Substitutions in an antibody Fv against a Parcubacteria methyltransferase

The starting design was an antibody Fv modelled against methylated-DNA--[protein]-cysteine S-methyltransferase from the Parcubacteria group, sitting across a patch of helices and loops. All structures and binding outcomes here were computed, not measured.

Target: MTKFEQKVLNLVKEIPRGKVSTYQILALKLGDKKLARAVGNALGKNKELIKIPCHRIIKSNSEIGHYQQGLAKKVKLLQNEGIRIERGKLANLAEYLFTFK

Starting design: VH: EVQLQESGPSLVKPSQTLSLTCSVTGDSSDFDLWSWIRKFPGNKLEYMGYIVFEVIKSYHPSLKSRISITRDTSKNQYYLQLNSVTTEDTATYYCARKGLDYWGQGTSVTVSS VL: DIVLTQSPATLSVTPGDSVSLSCRASQSIRRRLHWYQQKSHESPRLLIKYSSTLESGIPSRFSGSGSGTDFTLSINSVETEDFGMYFCQQSYSETVTFGGGTKLEIK

Predicted complex (target, then binder):
Amino acid sequence: MTKFEQKVLNLVKEIPRGKVSTYQILALKLGDKKLARAVGNALGKNKELIKIPCHRIIKSNSEIGHYQQGLAKKVKLLQNEGIRIERGKLANLAEYLFTFK
Amino acid sequence: EVQLQESGPSLVKPSQTLSLTCSVTGDSSDFDLWSWIRKFPGNKLEYMGYIVFEVIKSYHPSLKSRISITRDTSKNQYYLQLNSVTTEDTATYYCARKGLDYWGQGTSVTVSS
Amino acid sequence: DIVLTQSPATLSVTPGDSVSLSCRASQSIRRRLHWYQQKSHESPRLLIKYSSTLESGIPSRFSGSGSGTDFTLSINSVETEDFGMYFCQQSYSETVTFGGGTKLEIK
Repeated sequence: MTKFEQKVLNLVKEIPRGKVSTYQILALKLGDKKLARAVGNALGKNKELIKIPCHRIIKSNSEIGHYQQGLAKKVKLLQNEGIRIERGKLANLAEYLFTFK
Repeated sequence: EVQLQESGPSLVKPSQTLSLTCSVTGDSSDFDLWSWIRKFPGNKLEYMGYIVFEVIKSYHPSLKSRISITRDTSKNQYYLQLNSVTTEDTATYYCARKGLDYWGQGTSVTVSS
Repeated sequence: DIVLTQSPATLSVTPGDSVSLSCRASQSIRRRLHWYQQKSHESPRLLIKYSSTLESGIPSRFSGSGSGTDFTLSINSVETEDFGMYFCQQSYSETVTFGGGTKLEIK
């Protein structure tokens, strides 16, 4: 796992239950918003699902996005955290969006 | 702490474009989401939309054809542009951060001939 | 759009009175209801978030309650600095809306 990929997973750990972020926000926090694809690839290498909550990373257009254990599992994990999802999108992205410190 | 300051013209003619600036001072590292809200005469508040960094934008459906919210991180500023204004756009305009827990002072804009 | 109806439109009271302000939503918004105060020539100030959580720095005489469609902001023993406008706001929908406000005025 590269240093970049480790940094991605470390940012994901900061996101608490009931909150989300996006691939582009993580990429921007790591220096360049154009790295969103590389962020997604790093999340695909996560070997500690749940402990490192990659299910809390969604697309900037509020669509849920890919998950290693499938979309249905990602949706269920988010819903169990109180995140409302309607027609494959978060019902109110701004309400659930986490602000990194 | 963080302070928000709106600036721009106080008078705009109908059919013109209203352009406002929100300047952020203080700790900008934690302030990722900017909102625009307006208060009409008669105390009616309307949420206009938001921007997160420069990558996520959301606009009130009634405004989406005329509104643009943008950000310049190098100047620690974000901008509201509202096209084709009418007298019904006369209001006090506020910027606010996520959760609407910090609001700017507001800037009064009159749209009149 | 989710309509928030505040009542009464105006509430005239003497300092020391205890009051309740109502906000009713056109559909259930669970607990996604927030309360703001706006005094003359000032910006709105967040008082209560998520129906009942007091914002840091807000006096304990303010409290909120409700879930679903009916929400209440209570002020125990109104002080002179409390006069002004009060707005409710919902964050249940992507299209955020505000109530029409209640004016709290002296006598």

Numbering is sequential along each chain. Binder residues carry HC (heavy chain) or LC (light chain), and unprefixed residues are the target's.

CDR-H2 lay against helical residues Q24, I25, L28 and K33, while HC L33 and HC Y50 met A94. HC K98 hydrogen-bonded to T99 and the L97 backbone, and the light chain covered R84, N92 and E95.

1. The first round combined HC D32->E, HC V52->S, LC S91->D and LC S93->N. HC D32 had grazed T99, HC V52 had rested on I25 and L97, and both serine backbones had hydrogen-bonded to N92. Against the starting design, predicted affinity fell sharply. No reliable pose emerged, so contacts could not explain the loss.

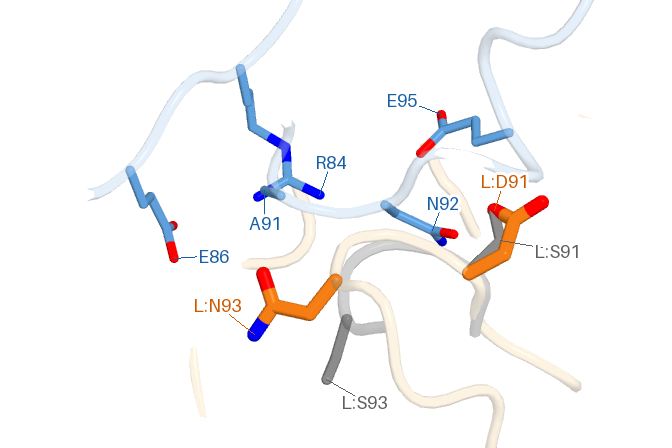
LC S93->N and LC S91->D overlaid on the earlier pose near R84, N92 and E95, with old side chains gray, new ones orange and target residues blue. Throughout, dashed lines are the polar contacts of just the one model drawn; the text goes by what most predictions agree on, which may be fewer bonds.

2. HC I56->M changed a residue touching I25, S60 and L93, and LC S91->T changed one whose backbone bonded to N92. The variant showed poorer predicted binding. Those contacts survived and methionine added T22, leaving no obvious cause.

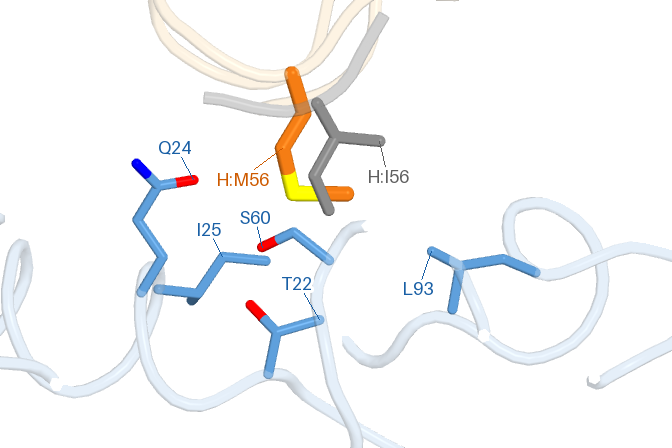
HC I56->M beside T22, I25, S60 and L93.

3. HC F53->T and HC V55->E replaced side chains lying against I25 and L28, and Q24 and K33, respectively. The pair was expected to strengthen the complex greatly, and the variant became the parent sequence. Threonine hydrogen-bonded to Q24 and glutamate leaned against it. LC Y92 gained a hydrogen bond to R84, although HC I56 lost L93 and HC K98 lost its T99 bond. Polar groups probably suited the Q24 amide better.

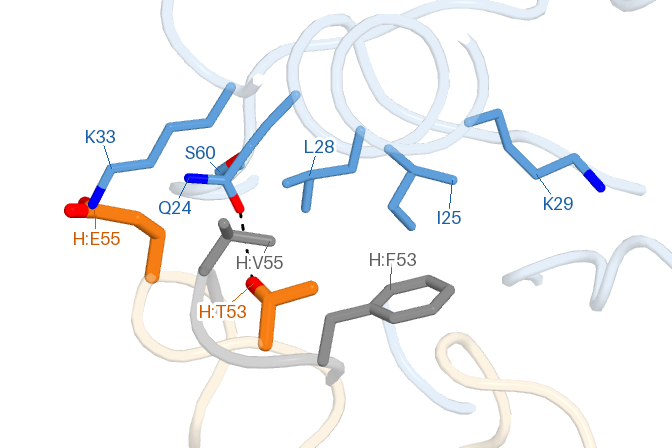
HC F53->T and HC V55->E near Q24, I25, L28 and K33.

4. Next came HC Y50->R, HC I56->F, LC R32->S and LC E94->R. In order, the old residues had touched A94; met T22, I25 and S60; salt-bridged E95; and brushed A91 through L93. The predicted verdict was detrimental. HC R50 kept A94, HC F56 met I25, L93 and L97, and LC R94 reached A91 and N92. LC S32 offered E95 only a hydrogen bond, so the missing charge pair may have contributed.

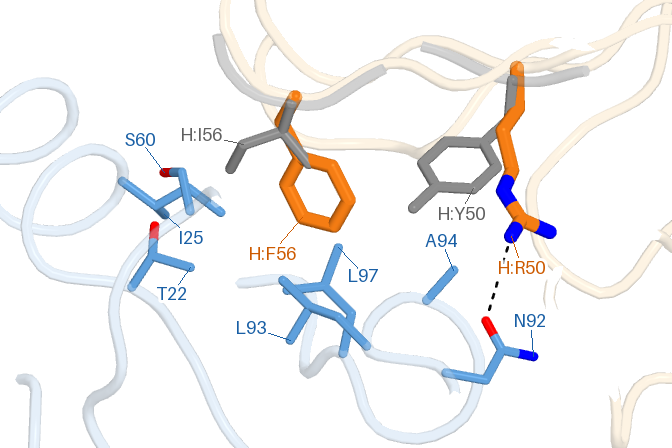
HC I56->F and HC Y50->R around I25, L93, A94 and L97.

5. This round tried HC F31->Y, HC D32->V, HC E55->L and LC Y92->F. HC F31 had covered I25, L28 and K29, HC D32 had grazed T99, HC E55 had met Q24, and LC Y92 had bonded to R84. Modelled binding remained comparable, and the parent sequence stayed. Packing was largely preserved. Removing the LC Y92 hydroxyl cost one R84 bond, perhaps offset by HC K98 regaining T99.

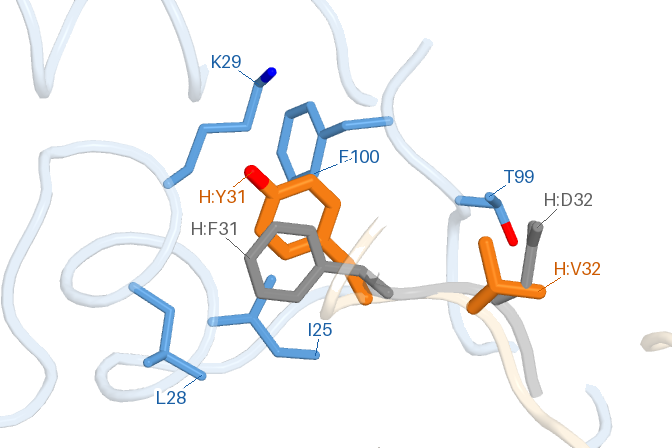
HC F31->Y and HC D32->V near I25, L28, K29 and T99.

6. HC F31->K and HC T53->N altered the contact with I25, L28 and K29 and the hydrogen bond to Q24. The prediction was much weaker binding. Asparagine still bonded to Q24, but lysine left the helix for the K101 backbone. That partly hydrophobic patch, which includes positive K29, probably disfavored another lysine.

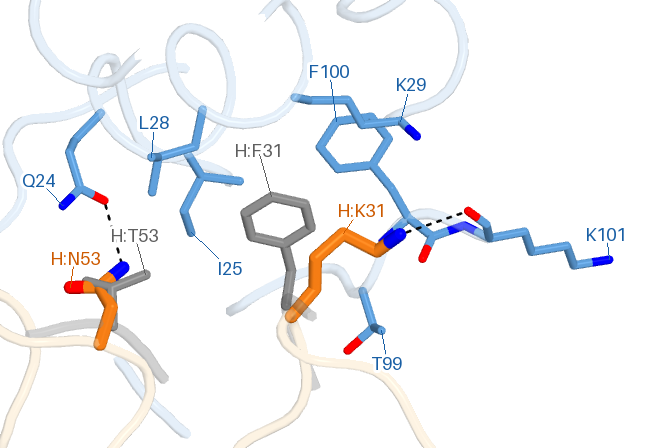
HC F31->K and HC T53->N with Q24, L28, K29 and K101.

7. HC F31->L revisited that helix contact, alongside LC Y92->E, where tyrosine had packed against and bonded to R84. Predicted affinity rose over the parent sequence, and both substitutions were kept. Leucine retained I25, L28 and K29, while glutamate salt-bridged R84. New hydrogen bonds joined LC R30 to G82 and Y96, and the LC E94 backbone to A91. Charge pairing with preserved hydrophobic packing plausibly helped.

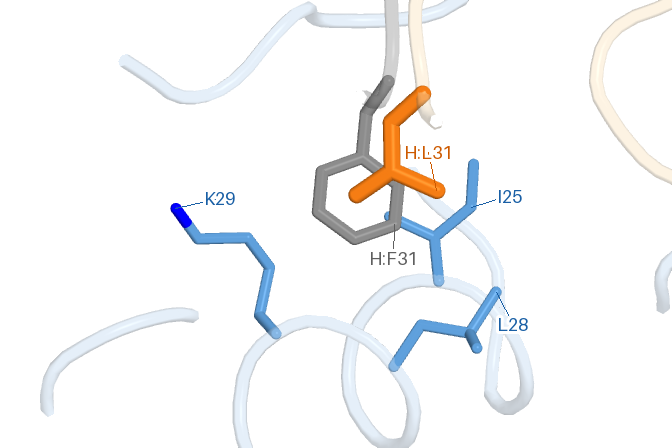
HC F31->L beside I25, L28 and K29.

8. The substitutions were HC D32->E, HC Y50->W, HC I56->L and LC S93->F. The old residues had, respectively, grazed T99; touched A94; met T22, I25 and S60; and made a backbone bond to N92. The set was expected to strengthen the complex and was carried forward. The longer HC E32 hydrogen-bonded to T99, HC W50 kept A94, HC L56 kept I25 and S60, and LC F93 spread over R84, E86 and A91. The added contacts may have outweighed lost ones, including HC L31 with I25 and HC V52 with L97.

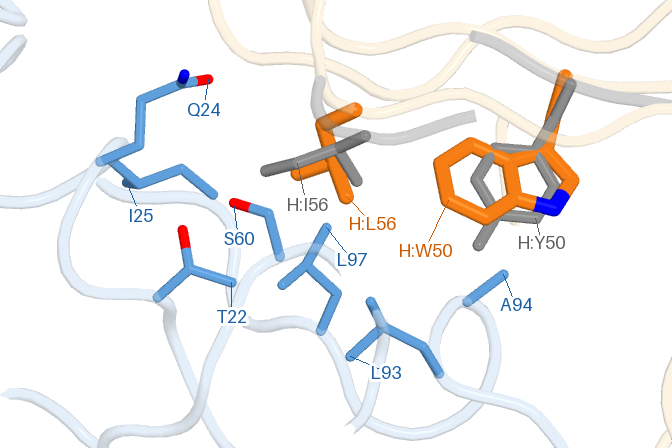
HC I56->L and HC Y50->W near I25, S60 and A94.

9. Two reversions, HC E32->D and LC F93->S, accompanied LC R30->D and LC E92->W. These positions had supplied the T99 bond, packing around A91, bonds to G82 and Y96, and the R84 salt bridge. The variant showed poorer computed binding. HC D32 hardly reached T99, LC D30 had no lasting contact, and LC S93 regained its N92 bond. LC W92 still met R84 but lacked a charge. Thinning this polar network probably hurt.

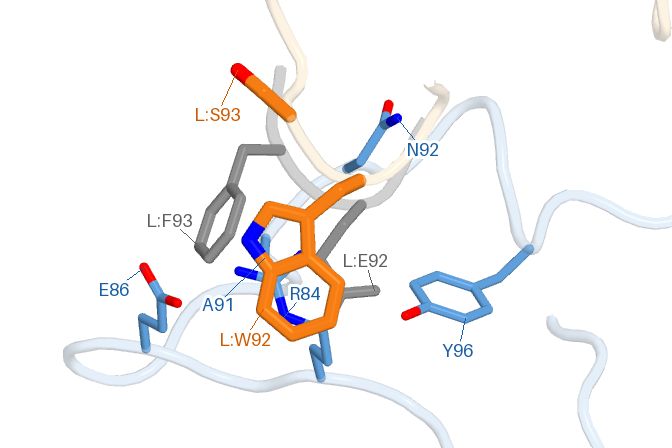
LC E92->W and LC F93->S around R84, E86, A91 and N92.

10. HC L33->Y enlarged a residue on A94, and LC F93->W enlarged the ring on R84, E86 and A91. The model judged the pair detrimental. Both kept their partners, and HC D27 even gained a salt bridge to K101, so the contacts did not explain the result.

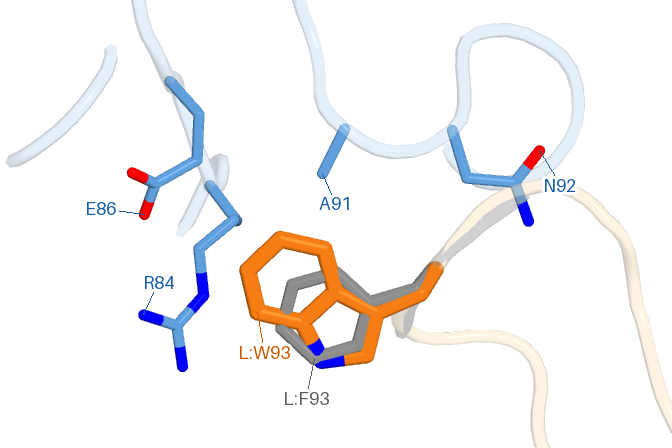
LC F93->W beside R84, E86 and A91.

11. LC R32->K and LC Y50->M changed two partners of E95. The arginine had salt-bridged it, touched Y96 and bonded to the G82 backbone, while the tyrosine had hydrogen-bonded to E95. Predicted binding remained comparable, and neither was adopted. Lysine lost G82 but kept Y96 and the salt bridge, and methionine only skimmed E95. Positive charge seemed to matter more than those hydrogen bonds.

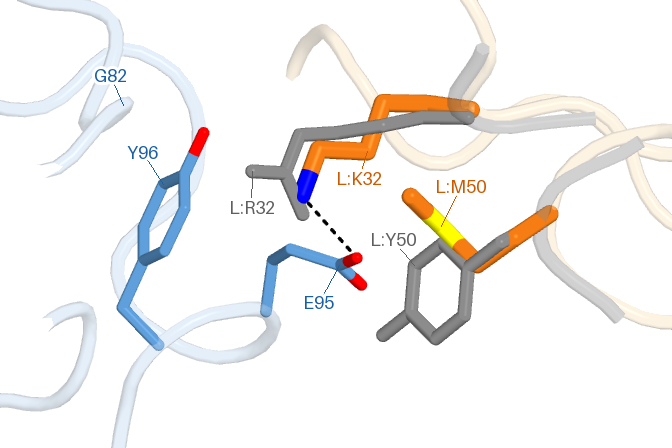
LC R32->K and LC Y50->M near G82, E95 and Y96.

12. This round made HC S29->Y, HC E32->S, HC T53->P and HC E55->D. HC S29 had brushed T99 and F100, HC E32 had bonded to T99, and the other two had bonded to Q24, with HC E55 by now also salt-bridging K33. Binding was predicted to weaken. Tyrosine and proline made no stable contact, serine grazed T99, and aspartate grazed Q24. The shorter side chains probably lacked reach, and proline had no hydroxyl to offer.

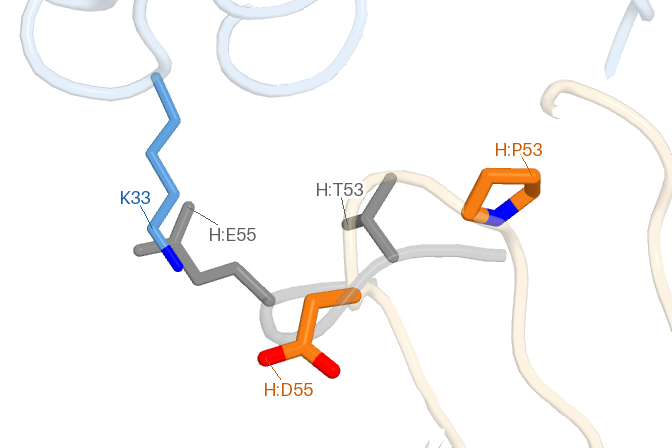
HC E55->D and HC T53->P near K33, with the old binder overlaid on the new pose.

13. HC W50->F, HC E55->Q, LC F93->D and LC E94->V followed. Their predecessors had contacted A94; Q24 and K33; R84, E86 and A91; and A91 and N92. Computed affinity fell below the parent sequence. Phenylalanine kept A94, glutamine kept Q24 but lost K33, and valine lost the A91 backbone bond. Aspartate salt-bridged R84 and bonded to N92 through its backbone, apparently too little to repay those losses and the missing ring.

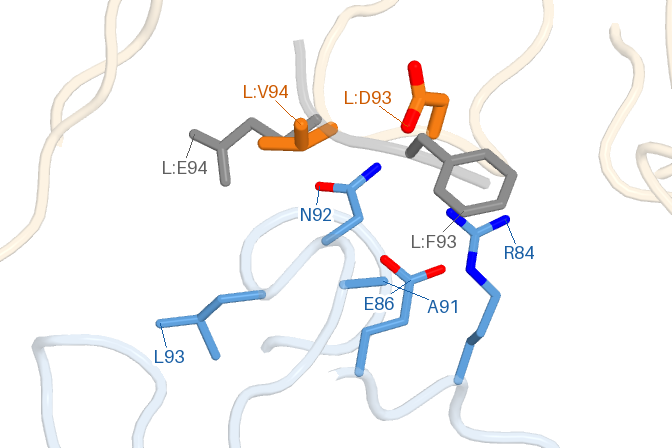
LC F93->D and LC E94->V around R84, A91 and N92.

14. HC W50->F returned with HC K98->M, LC E92->W and LC E94->Y. The old residues had touched A94, bonded to the L97 backbone, salt-bridged R84, and met A91 and N92. The variant showed far poorer predicted binding. The A94 and A91 contacts persisted, but methionine lost the L97 bond, tryptophan merely rested on R84, and LC R30 lost G82 and Y96. These losses likely outweighed any relief of repulsion between HC K98 and K19.

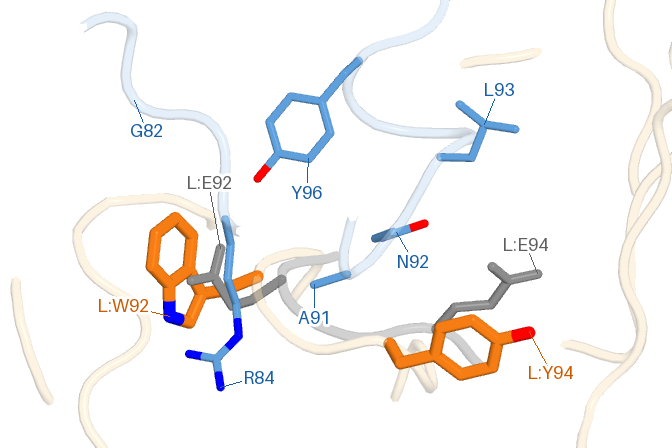
LC E92->W and LC E94->Y near G82, R84, A91 and Y96.

15. HC L33->V, HC T53->S, LC S91->H and LC V96->H replaced residues that had touched A94, bonded to Q24, bonded to N92 and E95, and grazed N92. The predicted verdict was strongly detrimental. LC H96 gained a hydrogen bond to N92, but HC V33 lost A94, HC S53 scarcely reached Q24, and LC H91 lost the E95 bond. Loosening several sites together probably cost more than the new contacts returned.

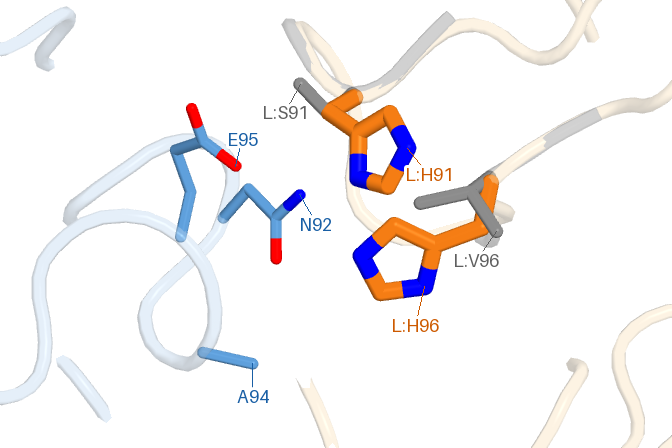
LC S91->H and LC V96->H beside N92, A94 and E95.

The best design came from round 8 and was predicted to bind far better than the start. It carried HC F31->L, HC D32->E, HC Y50->W, HC F53->T, HC V55->E, HC I56->L, LC Y92->E and LC S93->F.

Final design: VH: EVQLQESGPSLVKPSQTLSLTCSVTGDSSDLELWSWIRKFPGNKLEYMGWIVTEELKSYHPSLKSRISITRDTSKNQYYLQLNSVTTEDTATYYCARKGLDYWGQGTSVTVSS VL: DIVLTQSPATLSVTPGDSVSLSCRASQSIRRRLHWYQQKSHESPRLLIKYSSTLESGIPSRFSGSGSGTDFTLSINSVETEDFGMYFCQQSEFETVTFGGGTKLEIK

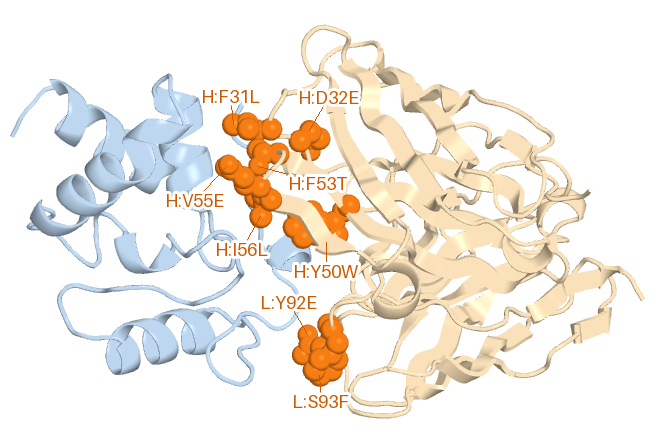
The final complex, with the target pale blue, the binder pale orange and side chains differing from the start as orange spheres.

Because substitutions came in groups, individual preferences remain inferences. The predictions favored polar partners for Q24, K33 and T99: threonine at HC 53 and glutamates at HC 55 and HC 32. They favored leucines at HC 31 and HC 56 against L28 and I25, with HC L33 and an aromatic HC 50 over A94. On the light chain, they favored glutamate at LC 92 for R84, phenylalanine at LC 93, and arginine or lysine at LC 32 for E95. HC K98 and LC R30 appeared worth keeping for their hydrogen bonds despite nearby positive charges. The predictions went against variants that put lysine at HC 31, enlarged LC S91, placed tryptophan at LC 92 or LC 93, or shortened the polar side chains reaching Q24 and K33.